# Mutating a minibinder against a DUF7674 protein

The target, a DUF7674 domain-containing protein from a Lachnospiraceae bacterium, has this sequence: MEMEYNELINDARKRIPEFDAEYRRQREEDILDADSGVHVVFAYAFVPIAVKAAESDDKNLQKEVFGFIEDMAKEKDKAVSEVCDFTVMEGLRDEVSEDILKPLLGRESLLSLSAVSGYMNAGG

The 64-residue starting binder has this sequence: MRRERFAKELAEKLKAKGIDPLKISLDGFEREVEKLGMAERASRLFSSIEQAYDFFRVYAKKNR

Predicted structure:
Amino acid sequence: MEMEYNELINDARKRIPEFDAEYRRQREEDILDADSGVHVVFAYAFVPIAVKAAESDDKNLQKEVFGFIEDMAKEKDKAVSEVCDFTVMEGLRDEVSEDILKPLLGRESLLSLSAVSGYMNAGG
Amino acid sequence: MRRERFAKELAEKLKAKGIDPLKISLDGFEREVEKLGMAERASRLFSSIEQAYDFFRVYAKKNR
């Protein structure tokens, strides 16, 4: 399934019920609003769910979240793959050790993690 | 966390100047980012000033 930048939020809401619940909570609390962009929504609602998935034993949540991340990483449209690289993977790397992340990631999201780690180590 | 650290530092500096982080406009945000010497960091962290503002607004609401 090809992903479109402008559909990423809706796609994630459909595929990941726990992300949908968190997105709705932040909308209800007026943290996120209709003007919140894709990178912002993923930073504030998706990344916390991905961290939870990575640090839990919930194999279904892990499959939903990290499958979605891999699909974004695979996209040829740079607008989509940049959400993965600059928002999701950076956010995960900040909160979760690489040892925990690596077994959960697919081929393309592993490349994203490696690139992000090199960038973040240099930027210190 | 780099983006969040940016937003936290900016919010603190705006408050110190008497500017409410919840009420700053996009134009005001851009001017203050430039005045405070944070424009280079913003360009490294975000693809545009609009994206940075979008992120900052949510930070301010979450931490109000």

The site on the target combines a largely acidic stretch from E29 to G37, a helical surface bearing H39, V40, A43 and Y44, and a region that includes F86, T87, E90, D94, E95 and Y119. Every structure and binding effect here is computed, and none is measured.

Each step mutates the running best, which is initially the starting design. Mutated positions always belong to the binder.

## Step 1: M1->F/R2->Q

M1 is the N-terminal residue and R2 lies in helix 1. The starting design cannot be placed reliably on the target, so neither has known partners. As a result of M1->F/R2->Q, predicted affinity is lost. The pair adds a ring and removes a positive charge, but the placement stays uncertain and offers no explanation.

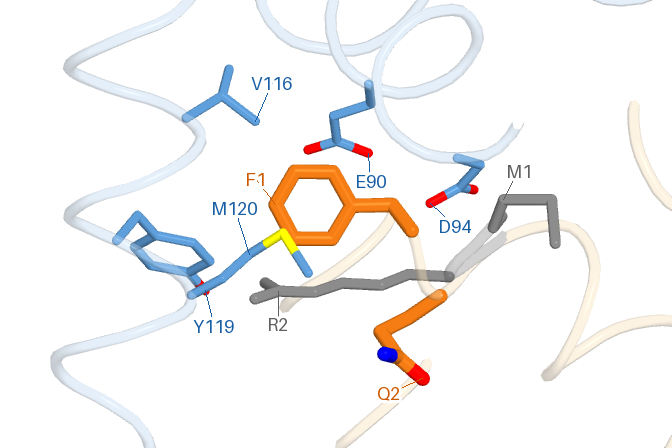
M1->F/R2->Q near target E90, D94 and Y119, with the old binder overlaid on the new pose, old side chains in gray, new ones in orange and target residues in blue. Only one of the repeated predictions is pictured each time, with dashes for its possible hydrogen bonds; the text goes by what most predictions agree on, which may be fewer bonds.

## Step 2: R2->Y/F55->M

Tyrosine replaces R2, and flexible methionine replaces the ring of F55 in helix 4. Neither original has an assignable contact. Modelled affinity decreases relative to the running best. No dependable pose emerges, and the two effects cannot be separated.

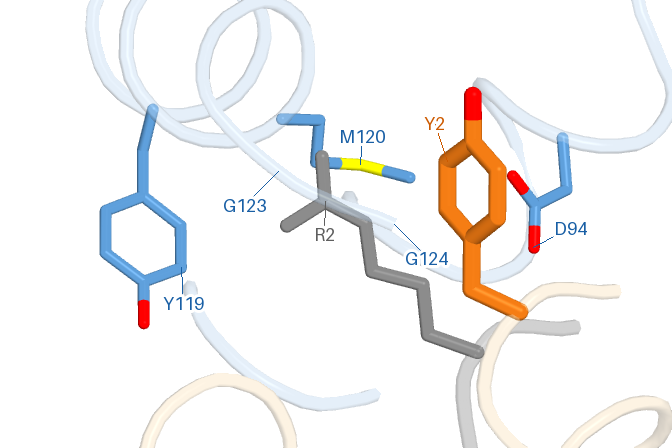
R2->Y near target D94, Y119 and M120.

## Step 3: D54->M

D54, an acid in helix 4 with no established partner, becomes hydrophobic. The variant's predicted affinity is lower than that of the running best. Aspartate may be preferable here, but the binding mode is too uncertain to say why.

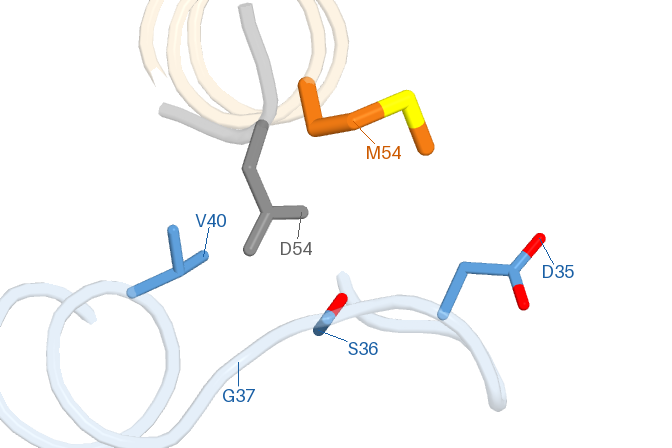
D54->M near target D35, S36, G37 and V40.

## Step 4: R44->H/F55->L

Binder R44 in helix 3 and F55, both without defined contacts, receive smaller side chains. If tested, this variant should come out level with the running best. It also lacks a settled position, so the tie says little about either residue, and the starting design is retained.

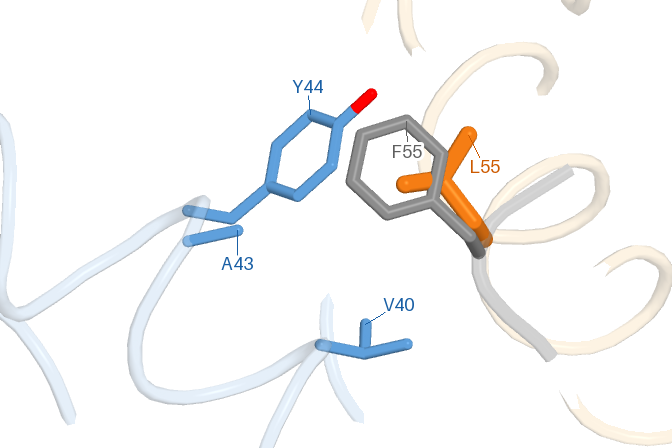
F55->L near target V40, A43 and Y44.

## Step 5: M1->R/V58->W

The N-terminus gains an arginine, and V58 in helix 4 becomes a bulky tryptophan. What the old residues touch is unknown. With these mutations, computed affinity is lost. The added charge and hydrophobic surface bring no clear docking arrangement.

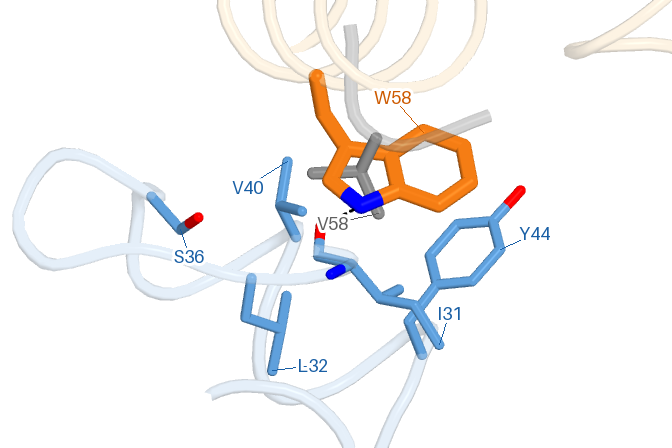
V58->W near target I31, L32, V40 and Y44.

## Step 6: R64->M

R64 ends the chain and has no identifiable partner. Following its replacement by methionine, predicted affinity decreases. Losing a positive charge could hurt against this acidic target, although there is no trustworthy pose to support that inference.

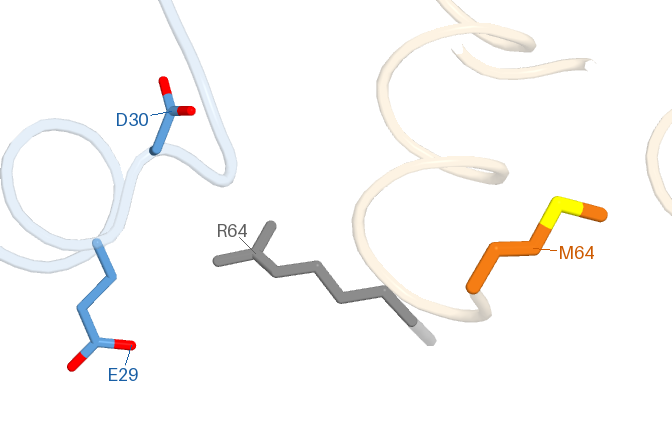
R64->M near target E29 and D30.

## Step 7: R44->Q/R57->F

Two arginines with unresolved contacts, in helices 3 and 4, become neutral. This variant has lower modelled affinity than the running best. Its placement is still ambiguous; weaker electrostatic attraction is one possible cause.

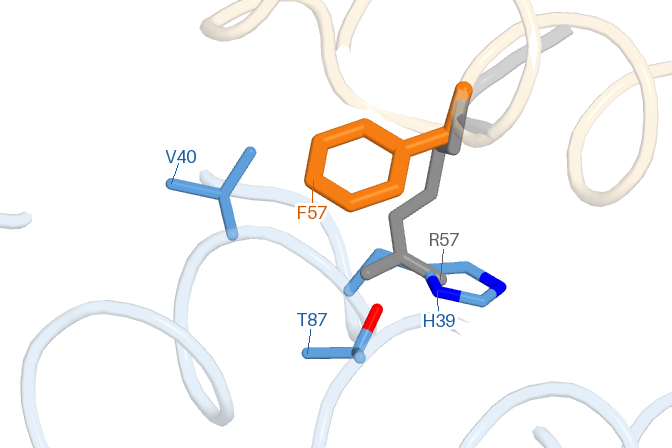
R57->F near target H39, V40 and T87, with the old binder overlaid on the new pose.

## Step 8: V58->L/K62->W

V58 and K62, one turn apart in helix 4 and without known partners, give way to larger hydrophobic residues. The variant is expected to fall behind the running best. It finds no convincing seat on the target, and neither mutation can be singled out.

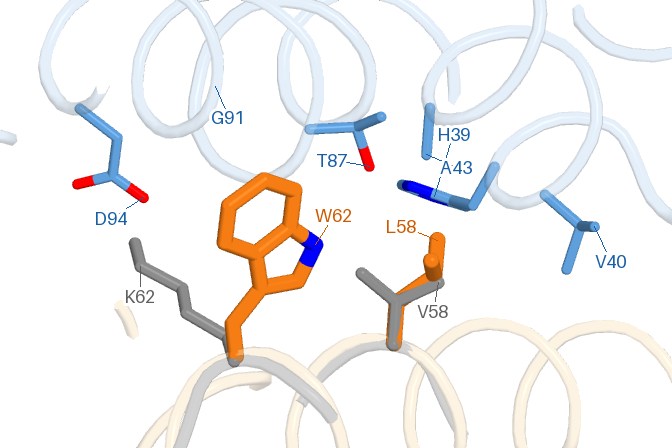
V58->L/K62->W near target H39, V40, A43 and T87, with the old binder overlaid on the new pose.

## Step 9: M1->H/R57->Y

Polar aromatic rings replace M1 and R57, whose contacts are undetermined. As a result, predicted affinity is lost, again without a reliable pose. Both variants lacking R57 fare worse, but each carries a second mutation.

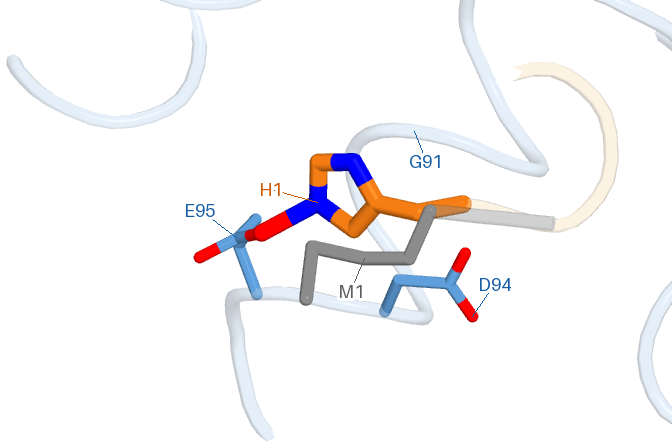
M1->H near target G91, D94 and E95.

## Step 10: D54->S/K62->H

Helix 4 gives up an acid and a base, neither with an assigned partner. Computed affinity decreases against the running best. Net charge changes little, and the uncertain model reveals no structural cause.

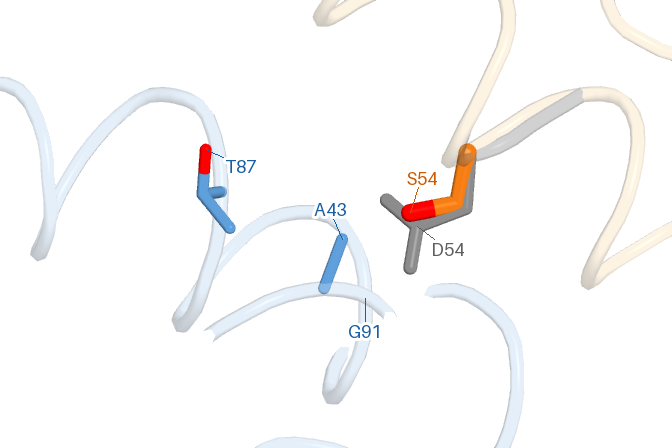
D54->S near target A43, T87 and G91, with the old binder overlaid on the new pose.

## Step 11: R2->Q/D54->N

Neutral amides replace R2 and D54, which still have no defined contacts. Predicted affinity is lower than for the running best, and the pose remains unresolved. The starting design therefore stays in place.

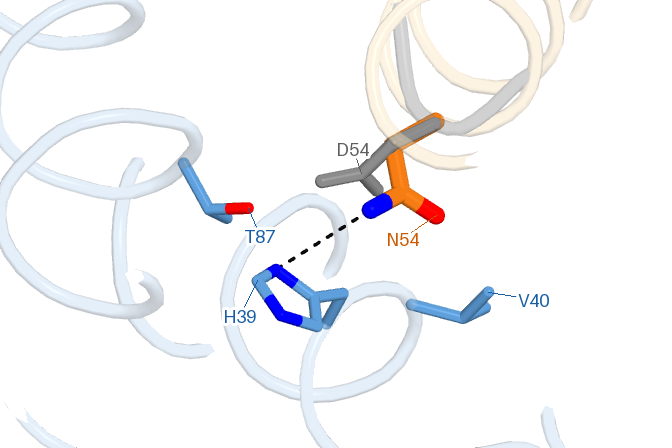
D54->N near target H39, V40 and T87, with the old binder overlaid on the new pose.

## Step 12: E4->F/K35->R

E4 in helix 1 becomes aromatic, while K35 in helix 2 swaps one positive group for another. Neither old residue can be located against the target. If tested, this variant should come out far ahead, and it becomes the running best.

The binder now has a well-defined pose. F4 rests against target A43 and Y44, while R35 makes no persistent contact. A phenyl ring suits the methyl group and aromatic ring it meets, so F4 plausibly anchors the complex, though this step alone cannot divide the credit.

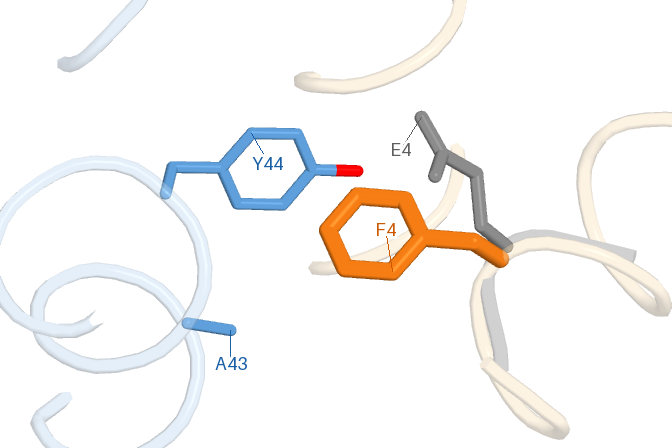
E4->F beside target A43 and Y44.

## Step 13: F4->D

F4, which lies against target A43 and Y44, becomes a short acid. As a result, predicted affinity is lost, and F4 stays.

D4 hydrogen-bonds to target Y44, and binder F55 picks up contacts with H39 and A43. However, the backbones of binder F55 and Y59 lose their hydrogen bonds to Y44. The new polar bond apparently cannot replace the ring's nonpolar contact, and the disturbance reaches helix 4.

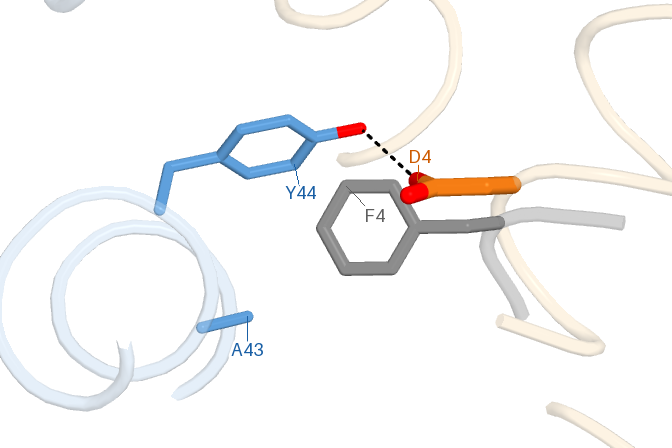
F4->D beside target A43 and Y44.

## Step 14: R31->E/K61->R

Binder R31 in helix 2 has no lasting target contact. K61 in helix 4 lies against target D30 and I31, forms salt bridges with D30 and D33, and hydrogen-bonds to the I31 backbone. Following the two mutations, modelled affinity increases, and both are carried forward.

E31 also makes no regular contact. R61 keeps the D33 salt bridge and the I31 interactions, but now engages D30 through a backbone hydrogen bond. Arginine's several donors may suit this loop's carbonyls better than lysine's single amino group, although a contribution from E31 cannot be excluded.

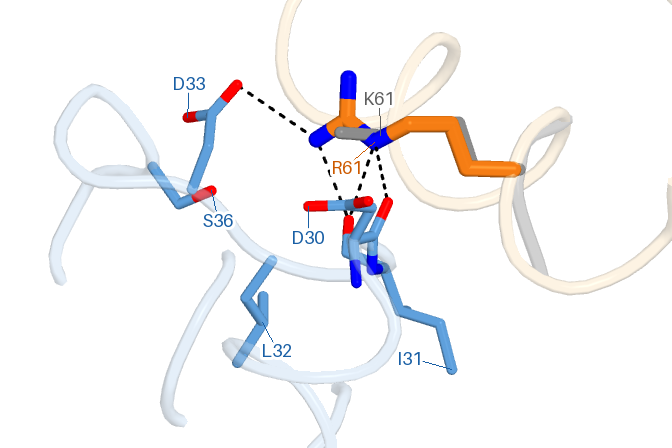
K61->R beside target D30, I31, L32 and D33.

## Step 15: F4->E

F4, the ring against target A43 and Y44, reverts to glutamate. This variant's predicted affinity is far lower than that of the running best, so it is dropped.

E4 holds no stable contact, and the binder's F55 backbone loses its hydrogen bond to Y44. Binder D54 gains contacts with target S36, G37 and V40, evidently without compensating. Because R35 is still present, this reversion isolates the value of F4. Both acids fare worse here, probably because a carboxylate is a poor cover for a nonpolar patch.

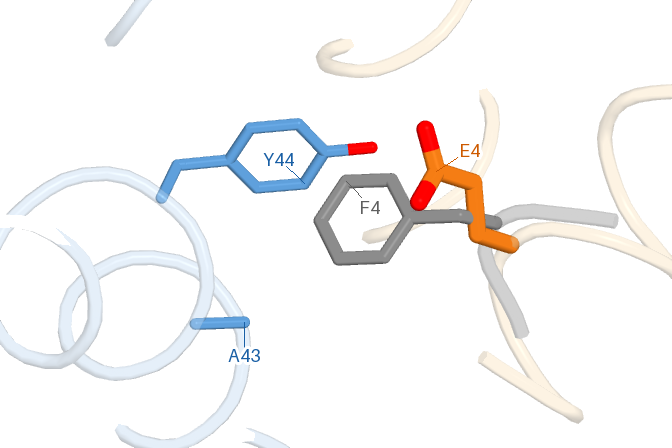
F4->E beside target A43 and Y44.

## Step 16: Q51->E

Q51 in helix 4 only grazes target H39, and glutamate adds a charge with little change in shape. The variant is expected to come out ahead, and it becomes the running best.

E51 merely brushes H39 and V40. Elsewhere, binder R3 gains a hydrogen bond to the target's F86 backbone and a contact with T87, while binder D54 bonds to the G37 backbone. A small shift in seating may be responsible, since E51's own contacts do not explain the gain.

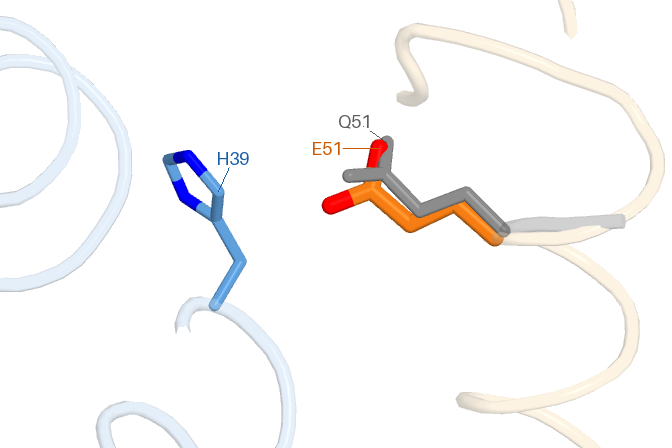
Q51->E beside target H39.

## Step 17: A11->S

A11 in helix 1, which has no sustained target contact, acquires a hydroxyl group. Predicted affinity is neither gained nor lost, and A11 is retained. S11 does not engage the target either, consistent with a small change away from the interface.

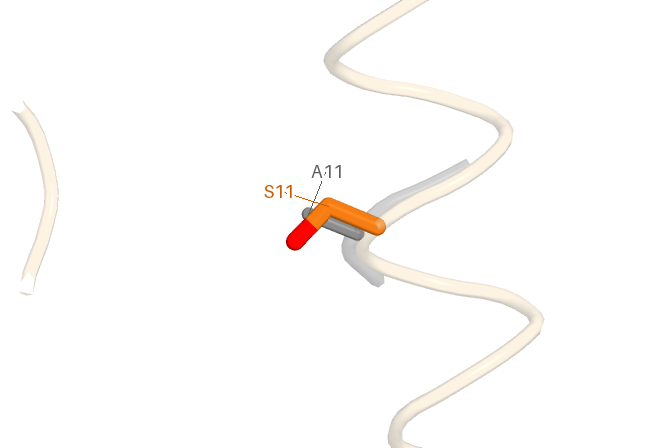
A11->S, with no target residue close enough to be drawn.

## The resulting design

The best design carries E4->F/R31->E/K35->R/Q51->E/K61->R. It has a confidently modelled interface and is predicted to bind far better than the start.

Its sequence is: MRRFRFAKELAEKLKAKGIDPLKISLDGFEEEVERLGMAERASRLFSSIEEAYDFFRVYARKNR

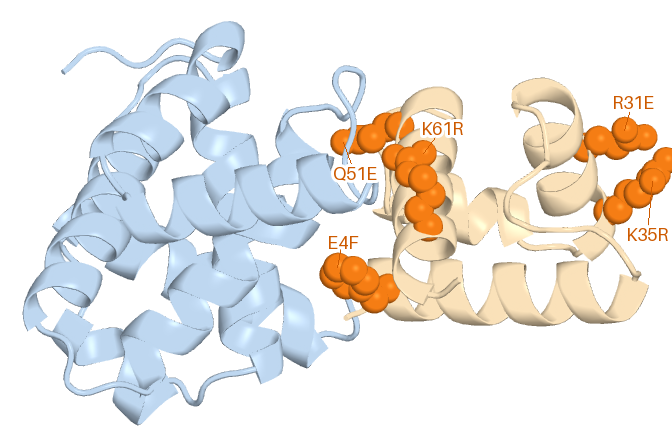
The final complex, with the target in pale blue, the binder in pale orange and side chains that differ from the start as orange spheres.

## What this target wants from a binder

The predictions favor a hydrophobic center with polar edges. The strongest evidence is for phenylalanine at binder position 4, against target A43 and Y44. Binder F55, V58 and K62 also touch Y44, and the backbones of F55 and Y59 hydrogen-bond to it. F55 and V58 cover target V40, with V58 reaching I31 and L32.

At the acidic edges, the models favor basic side chains. Binder R57 and R61 pair with target D33, while R61 and R64 bond to backbone between E29 and I31. Across the site, binder R2 pairs with E90 and touches Y119, R3 bonds to F86 and T87, and M1 meets D94. Acids still have a place: binder D54 bonds to target G37, and glutamate is favored over glutamine at position 51.

The clearest thing to avoid is an acid at position 4. Removing the interface arginines, replacing D54 or enlarging V58 also tends to lower predicted affinity, but those warnings are weaker, since they come from unreliably placed designs and mostly from paired mutations.